The target is ferredoxin hydrogenase from Bacillota.

Target sequence: MSKYAGTQTEKNLQAAFAGESQARNKYTFFASRAKKDGFEQIAELFLKTADNEKEHAKMWYKELFGIGDTAENLETAADGKNYEWTDMYVEFAKTAEK

Starting minibinder sequence: SKKQKKFQKNLLKFAIKQYPRNKRHIALDEDNDDVKRSLLDWRDTVRSIFLSMGMKSDVEKAAVSSGDDDARSFYRLVFLS

Predicted starting complex, target first:
Amino acid sequence: MSKYAGTQTEKNLQAAFAGESQARNKYTFFASRAKKDGFEQIAELFLKTADNEKEHAKMWYKELFGIGDTAENLETAADGKNYEWTDMYVEFAKTAEK
Amino acid sequence: SKKQKKFQKNLLKFAIKQYPRNKRHIALDEDNDDVKRSLLDWRDTVRSIFLSMGMKSDVEKAAVSSGDDDARSFYRLVFLS
């Protein structure tokens, strides 16, 4: 649990983590297109920029949640998969139904 | 050509604007080797691109412009370090 729970600092860290995570993904998409267009050096630039964003996002993630050992991280990852499978899918099905 | 000039202009603008974000993160955590290594890898890539495209003079011109500290810092990082 974050030591910043319920604070503006928590909201700011969450926004930074989300924004840099999205930017990281965006630059990998741009890199794929640059490769298709024949601009290998530009593709490399986008991938290096994505790596910058990933390291920045990791800083904020560590501050928000920490990074556990592998056993802890597997538990966290499995819990996230279970939520997506169990709760998110149930909500999507309710939206598609009456 | 107009297309090539616009391409290079956007590339320069993107690179110059990205550098302050990297610098700020290093200032926040000076002992973060991963952030520093990522910046140096990015710098090496940018330098190679700009040299191969003949854009060093474009960065020099931007660095001499009054009021553009980002361009000056970018030039020092990429070409003087």

All structures and binding effects here are predicted rather than measured, and may be mistaken.

## Candidate 1: V46A/I49L

What would you expect V46A/I49L, in helix 2 of the starting binder, to do to target engagement?

Result: Probably stronger engagement. Binder L49 rests against target Q41, I42 and L45, as isoleucine did, while position 46 only grazes target L45 before and after. Binder T45 gains a hydrogen bond to target E44, though binder L11 and Q18 lose their packing. Leucine may fit this largely hydrophobic patch better, but neither mutation can take sole credit. This candidate becomes the parent, the design on which further mutations are made.

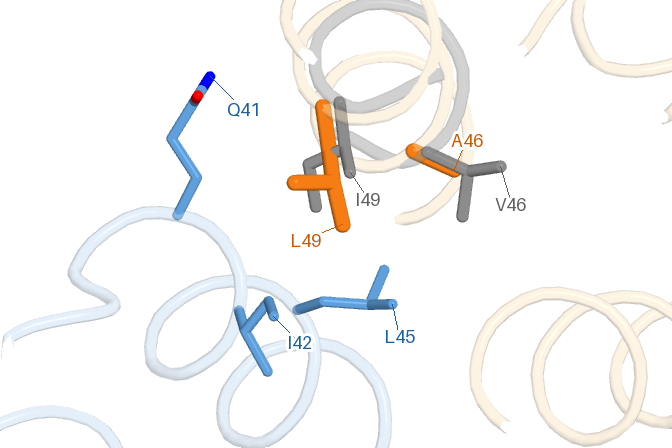
I49L and V46A beside target Q41, I42 and L45, with old side chains gray, new ones orange and target residues blue. In every panel, a dashed line is a polar contact in that particular model; the text counts only contacts that most of the models share.

## Candidate 2: N22L/A46V

Does N22L/A46V reduce binding to the target?

Result: Yes, predicted binding falls. In binder helix 1, N22 hydrogen-bonds to target N52 and H56, whereas leucine can only lean against N52. The restored valine packs against target L45, and binder T45 loses its bond to target E44. Leaving polar target groups without a partner is a plausible cost, although valine may contribute too. The parent stays.

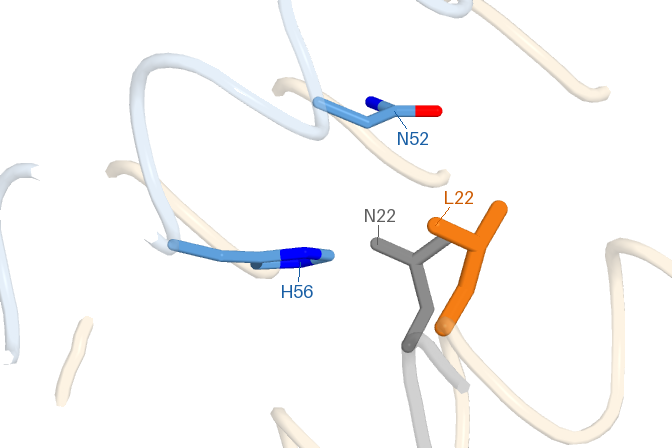
N22L beside target N52 and H56.

## Candidate 3: F7Y/F14N

Compare F7Y/F14N with the parent: which is expected to bind more tightly?

Result: The parent, by a wide margin. On its first helix, F7 covers target F39 and I42, and F14 nestles among target Y27, L45, F46 and T49. The candidate cannot be placed reliably, so its contacts are unknown. Adding a hydroxyl to one ring and replacing the other with a small amide probably suits this hydrophobic surface poorly. Neither mutation is kept.

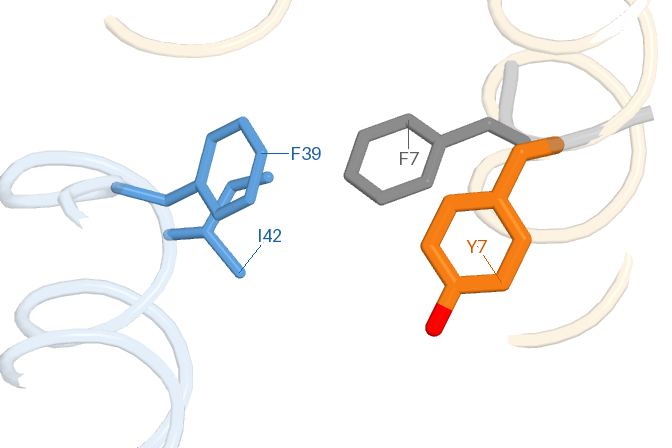
F7Y laid onto the parent's pose, with target F39 and I42.

## Candidate 4: S38L/W42Q

What consequence would you predict for target engagement from S38L/W42Q?

Result: Probably much weaker engagement. In the parent's second helix, S38 hydrogen-bonds to target N52, while W42 lies across target L45, K48, T49 and N52 and hydrogen-bonds to T49. No dependable bound structure emerges for the candidate. Leucine lacks serine's hydroxyl and glutamine lacks tryptophan's broad ring, so either could be responsible. The parent is retained.

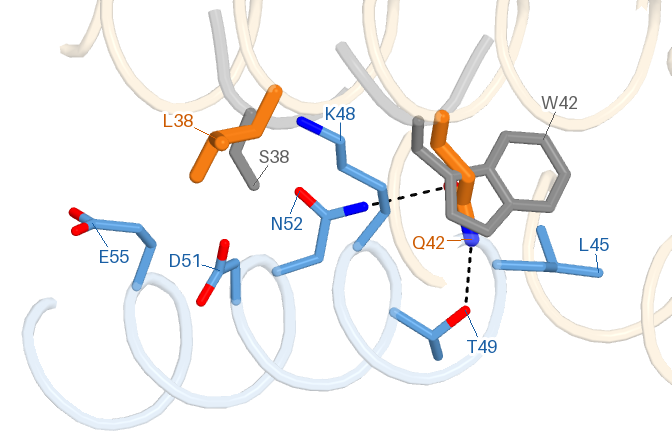
W42Q and S38L with target L45, K48, T49, D51, N52 and E55.

## Candidate 5: D41G

Does D41G weaken binding to the target?

Result: No, predicted binding holds. Binder D41, in helix 2, sits against target K48, and glycine hardly reaches it. That contact appears dispensable, and even glycine, which tends to destabilize helices, is tolerated. With no clear gain, the parent keeps D41.

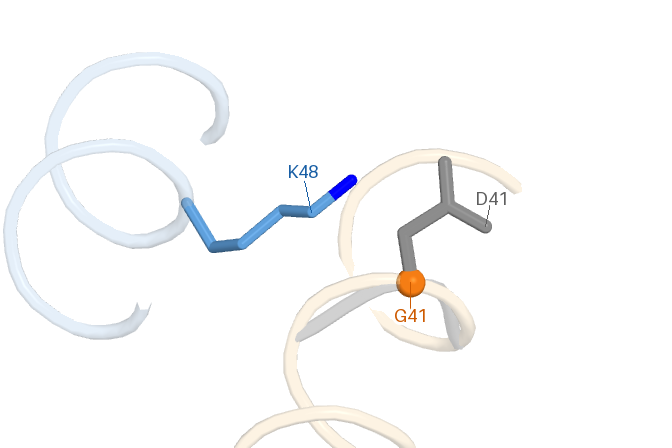
D41G beside target K48.

## Candidate 6: N22Y/D29W

Which should bind the target more tightly, N22Y/D29W or the parent?

Result: Neither; their predictions look equivalent. Binder Y22 packs against target N52 and H56 where asparagine made hydrogen bonds. In the binder's loop, D29 only brushes target M59, but W29 covers M59 and W60, while binder H25 loses its packing there. Gains and losses may cancel. The parent is unchanged.

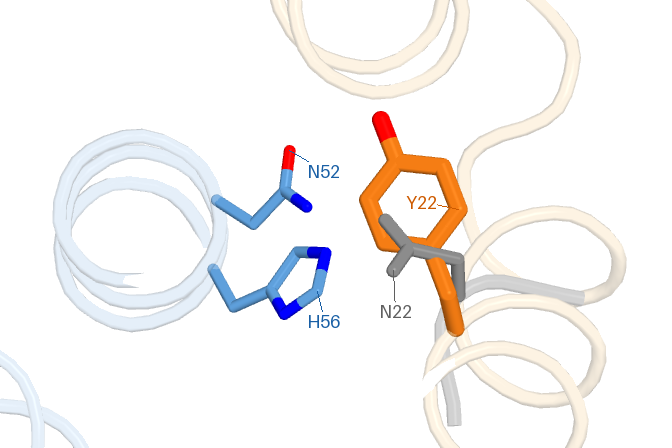
N22Y beside target N52 and H56.

## Candidate 7: D34E/A46V

How is target engagement likely to respond to D34E/A46V?

Result: It probably weakens. In binder helix 2, E34 keeps aspartate's salt bridge to target K58 and also reaches K62, though it remains near the like charge of target E55. Valine again meets target L45. Meanwhile binder S38, D41 and T45 lose interactions with target N52, K48 and E44, respectively. These losses may outweigh the added salt bridge, and both mutations are dropped.

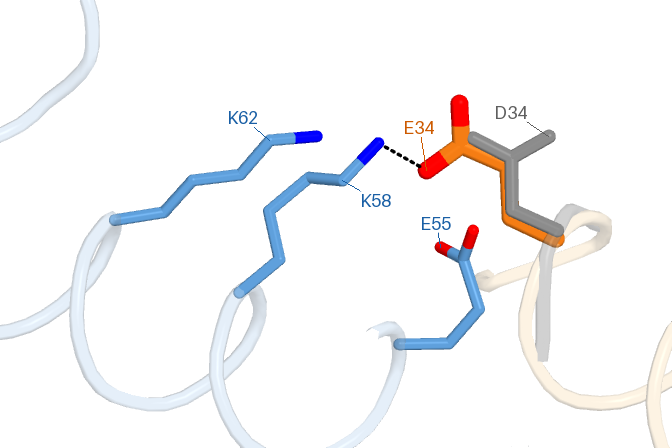
D34E with target E55, K58 and K62.

## Candidate 8: H25A

Does H25A reduce binding to the target?

Result: No, binding is predicted to hold. Binder H25, in helix 1, hydrogen-bonds to target E20 and lies against H56, M59 and W60; alanine retains only the H56 contact. Binder Q18 and N22 gain packing against target T49 and N52, which may compensate. A residue can look well connected and still be replaceable. The parent keeps H25.

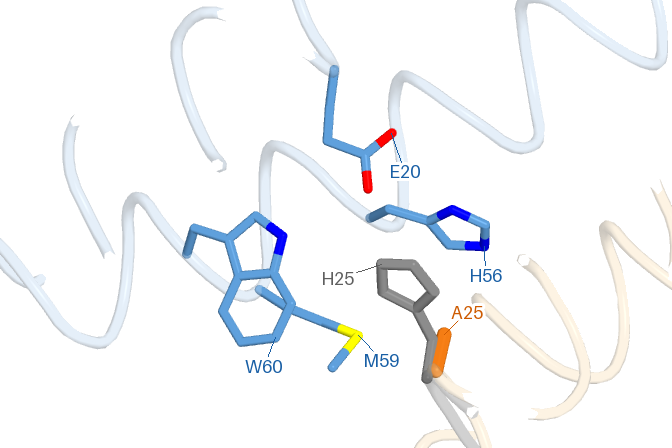
H25A with target E20, H56, M59 and W60.

## Candidate 9: L39H/W42E

Set L39H/W42E beside the parent: which has the tighter predicted binding?

Result: The parent, by far. Its L39 merely skims target N52, but W42 spans the target helix from L45 to N52. The candidate's placement is too uncertain to give new contacts. Exchanging a large ring for a carboxylate, which is costly to bury, is the likelier cause, although the histidine cannot be excluded. Neither is carried forward.

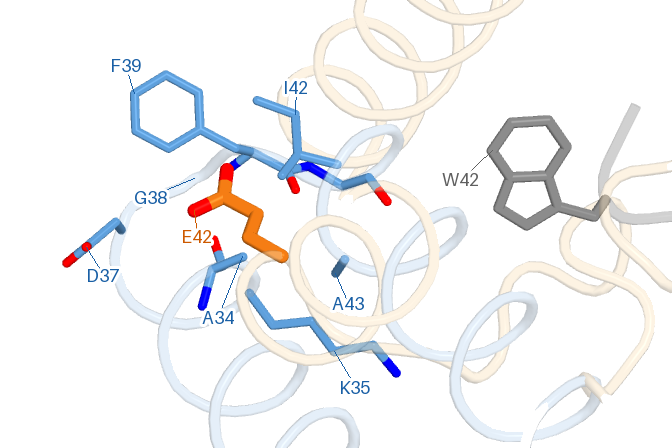
W42E laid onto the parent's pose, with target residues including F39, E40 and I42.

## Candidate 10: F7S/A46L

What do you predict F7S/A46L does to target engagement?

Result: Probably weaker engagement. Binder F7 covers target F39 and I42, whereas serine finds no lasting contact. Leucine at 46 presses on target L45 more than alanine does, but binder F14 loses its packing against target L45 and F46. Lost hydrophobic cover, crowding by leucine, or both could explain the decline. The parent stands.

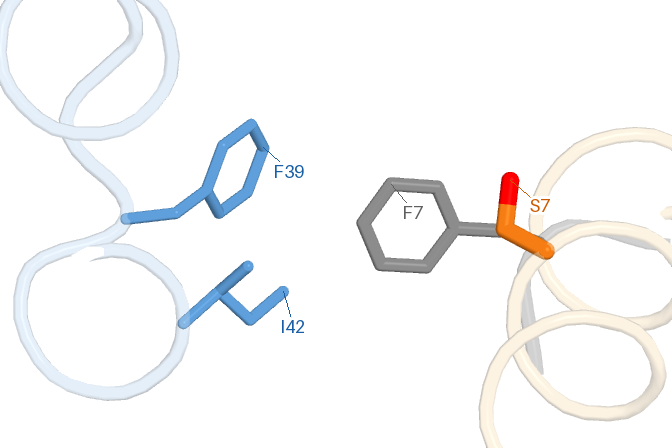
F7S beside target F39 and I42.

## Candidate 11: F14Y/A46M

Does F14Y/A46M lower binding to the target?

Result: Yes, predicted binding drops sharply. The parent holds F14 among target Y27, L45, F46 and T49, with its small A46 just reaching L45. The candidate has no trustworthy bound arrangement. Tyrosine's hydroxyl may lack room or a partner, and methionine may crowd the same patch. Both are set aside.

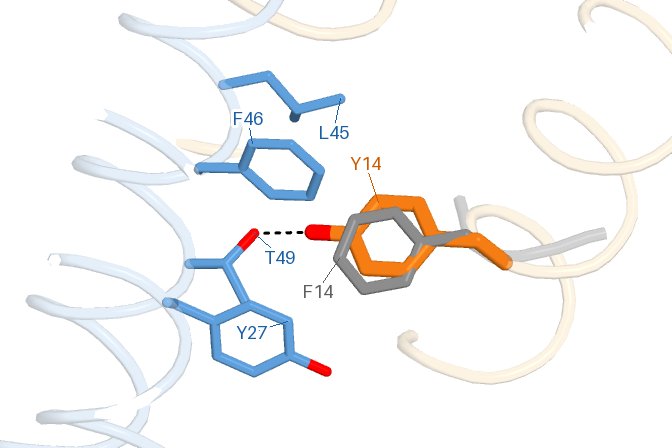
F14Y among target Y27, L45, F46 and T49.

## Candidate 12: R24A

Between R24A and the parent, which binds more tightly?

Result: Neither; they are predicted to be about equal. Position 24, in binder helix 1, makes no persistent target contact as arginine or alanine, which probably explains the indifference. The hydrogen bond from binder T45 to target E44 disappears without evident cost, so it is unlikely to explain earlier outcomes by itself. R24 stays.

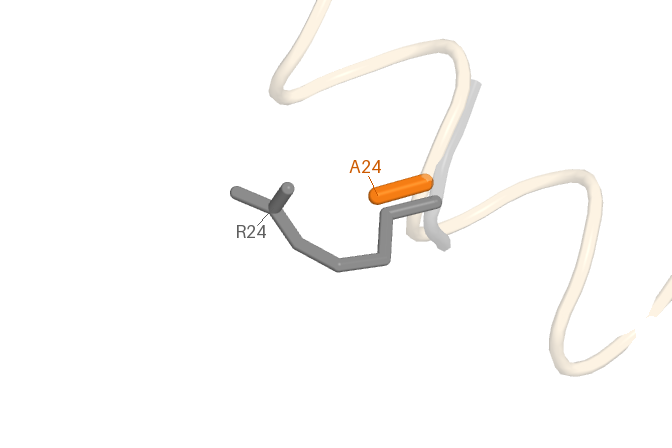
R24A, with no target residue close enough to be drawn.

## Candidate 13: R21N/V35L

What is the likely consequence of R21N/V35L for target engagement?

Result: Probably stronger engagement. In binder helix 1, R21 forms salt bridges with target E20 and E53, while asparagine only grazes E53 and H56. In helix 2, L35 keeps valine's packing against target E55 and H56 but loses M59. Binder N22 gains packing against target N52. These contacts, mostly losses, do not explain the improvement. The candidate becomes the parent, carrying both mutations.

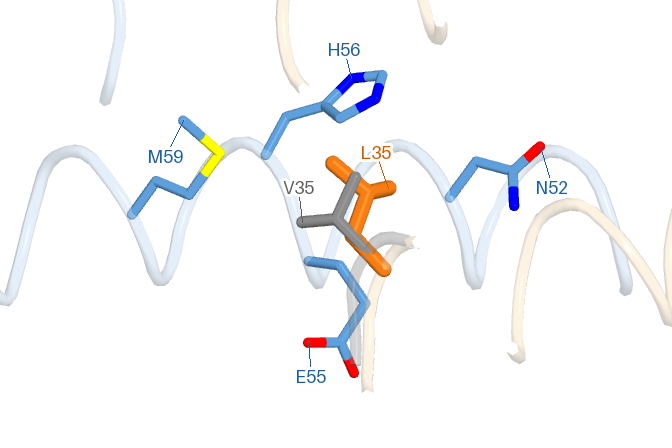
V35L with target N52, E55, H56 and M59.

## Candidate 14: N22L/S48T

Does N22L/S48T reduce binding to the target?

Result: Yes, it is predicted to. Binder L22 touches target N52 and H56 but cannot reproduce asparagine's hydrogen bonds. In helix 2, binder S48 hydrogen-bonds to target Q41, which threonine scarcely contacts. Either polar loss could matter. N22L has now fared worse with different companions, casting suspicion on leucine, though the tyrosine candidate suggests that these bonds can be compensated for. The parent remains.

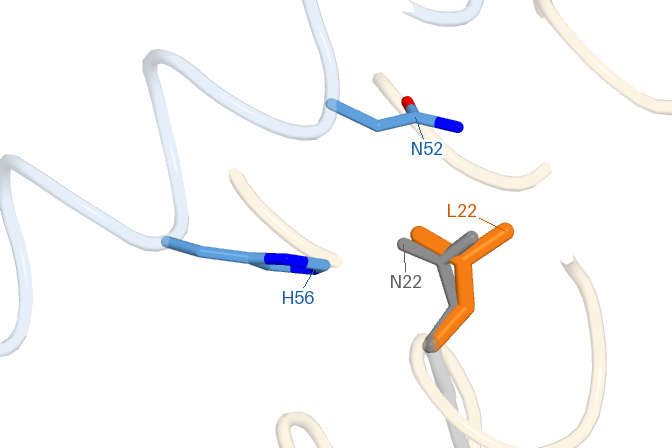
N22L next to target N52 and H56.

## Candidate 15: F7L

Compare F7L with the parent: which is expected to bind more tightly?

Result: The F7L candidate. Binder L7 lies against target F39 and I42, just as phenylalanine did, so the contacts alone do not reveal why. This single mutation does suggest that an aromatic ring is unnecessary, and that a smaller hydrophobic side chain may settle more comfortably here. F7L joins the parent.

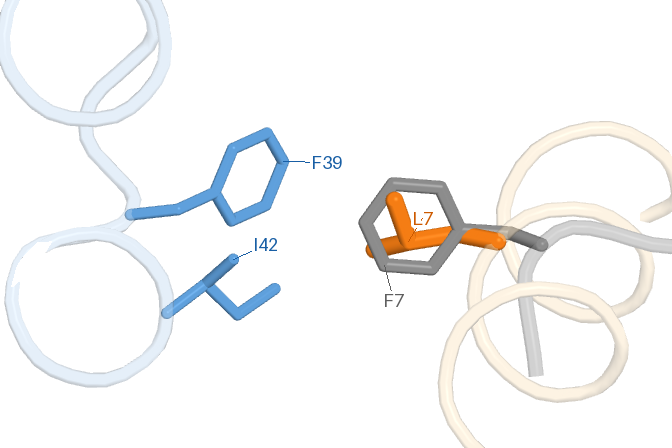
F7L beside target F39 and I42.

## Candidate 16: L11F/F14Q

How would you expect L11F/F14Q to affect target engagement?

Result: Engagement is probably far weaker. In the parent's first helix, L11 lightly touches target L45, while F14 fills the patch formed by target Y27, L45, F46 and T49. The candidate cannot be positioned with confidence. A ring placed one turn earlier apparently does not make up for polar glutamine at 14, and may itself interfere. Neither mutation is kept.

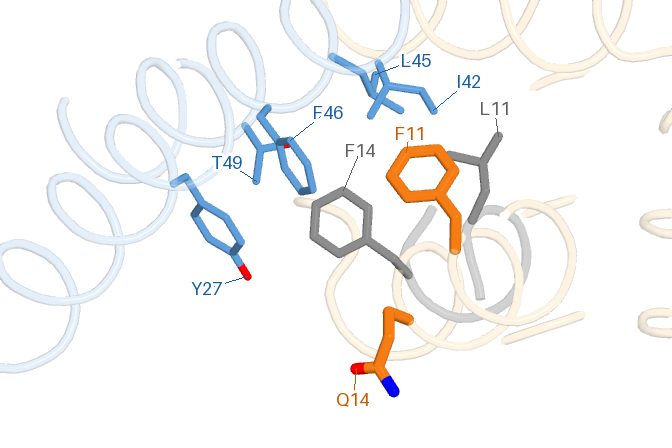
F14Q and L11F with target Y27, I42, L45, F46 and T49.

## Candidate 17: F14I/A46M

Does F14I/A46M weaken binding to the target?

Result: Yes, predicted binding is much weaker. Binder I14 holds none of phenylalanine's contacts with target Y27, L45, F46 and T49, while M46 packs against the target L45 that alanine hardly met. Hydrophobicity alone may be insufficient at 14, since isoleucine lacks the ring's reach, but methionine could share the blame. The parent is retained.

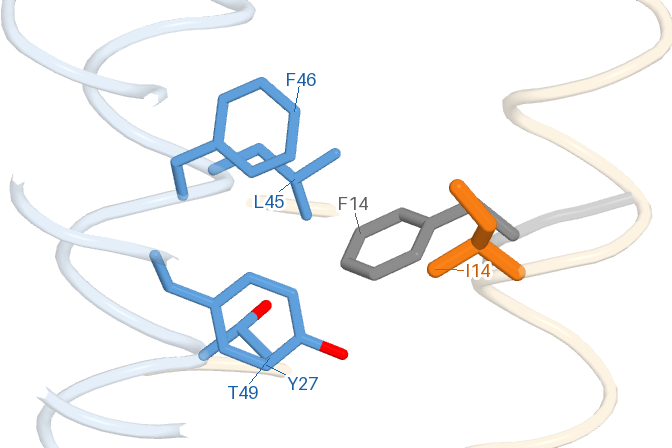
F14I with target Y27, L45, F46 and T49.

## Candidate 18: L49W

Which is predicted to hold the target more tightly, L49W or the parent?

Result: The parent, by a large margin. Binder W49 still packs against target Q41 and I42 and adds a hydrogen bond to Q41, but gives up leucine's contact with target L45. Binder F14 also loses L45, and binder S48 loses its bond to Q41. Tryptophan seems too bulky, disturbing its neighbors. L49 stays.

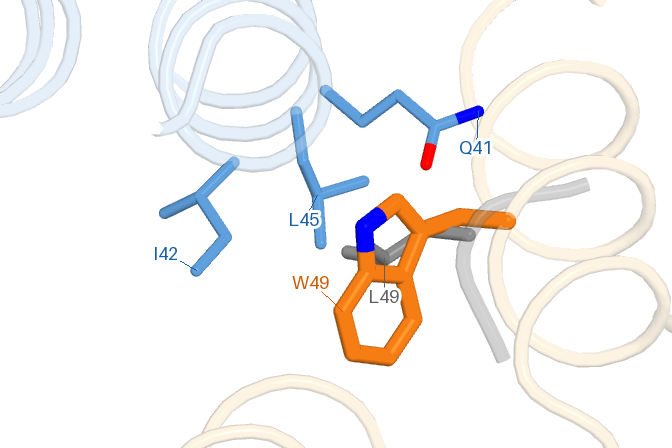
L49W beside target Q41, I42 and L45.

## Candidate 19: D41E

What would you predict for target engagement with D41E?

Result: Probably no change. Binder E41 keeps aspartate's packing against target K48 and adds a salt bridge to it, but also approaches the negative charge of target D51. Attraction and repulsion may cancel, or, as glycine suggested, the position may simply matter little. The parent keeps D41.

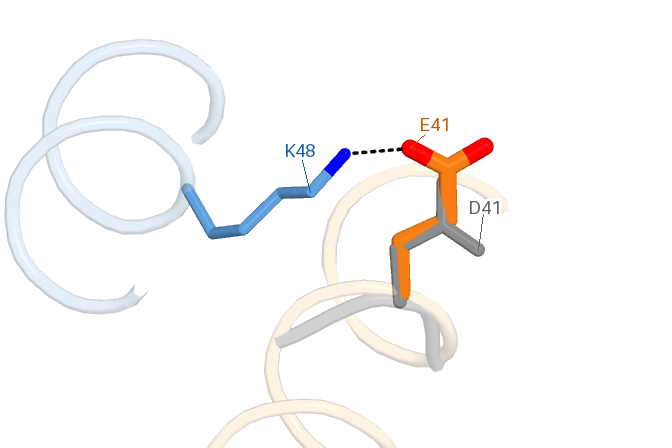
D41E beside target K48.

## What this target wants

The best design is candidate 15, which carries F7L/R21N/V35L/V46A/I49L. It is predicted to bind far better than the start, and its interface is modelled with confidence.

Final sequence: SKKQKKLQKNLLKFAIKQYPNNKRHIALDEDNDDLKRSLLDWRDTARSLFLSMGMKSDVEKAAVSSGDDDARSFYRLVFLS

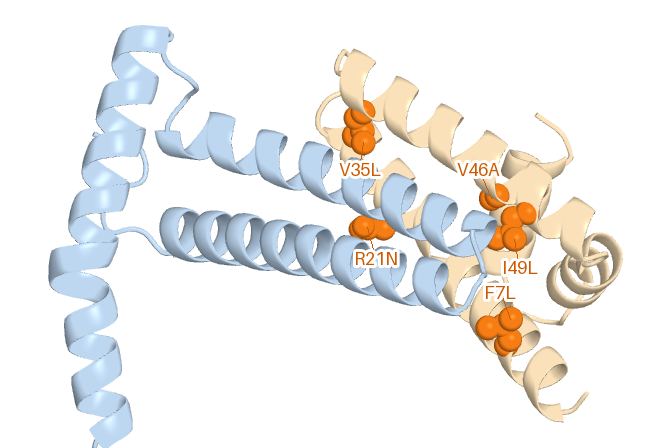
The whole final complex, with the target pale blue, the binder pale orange and side chains that differ from the start as orange spheres.

The predictions favor a pair of binder helices that cover the target's hydrophobic surface around F39, I42, L45 and F46 with closely fitted side chains. Binder F14 and W42 appear to be the anchors: every candidate replacing either fares far worse, although each also carries another mutation. Leucine is favored over phenylalanine at binder position 7 and over tryptophan at 49. Alanine seems preferable at 46, though it is never tested alone.

Around that core, the predictions favor keeping small polar binder residues: N22 facing target N52 and H56, S38 facing target N52, and S48 facing target Q41. This evidence also comes from paired mutations, as does the preference for binder N21 together with L35. Binder positions 24, 25 and 41 tolerate the substitutions tried.

The predictions argue against shrinking the aromatic anchors or making them more polar, and against adding bulk at binder position 49 or, less certainly, 46. Candidates with added salt bridges show no predicted gain, so fit on the hydrophobic surface appears to count for more than extra charge pairing.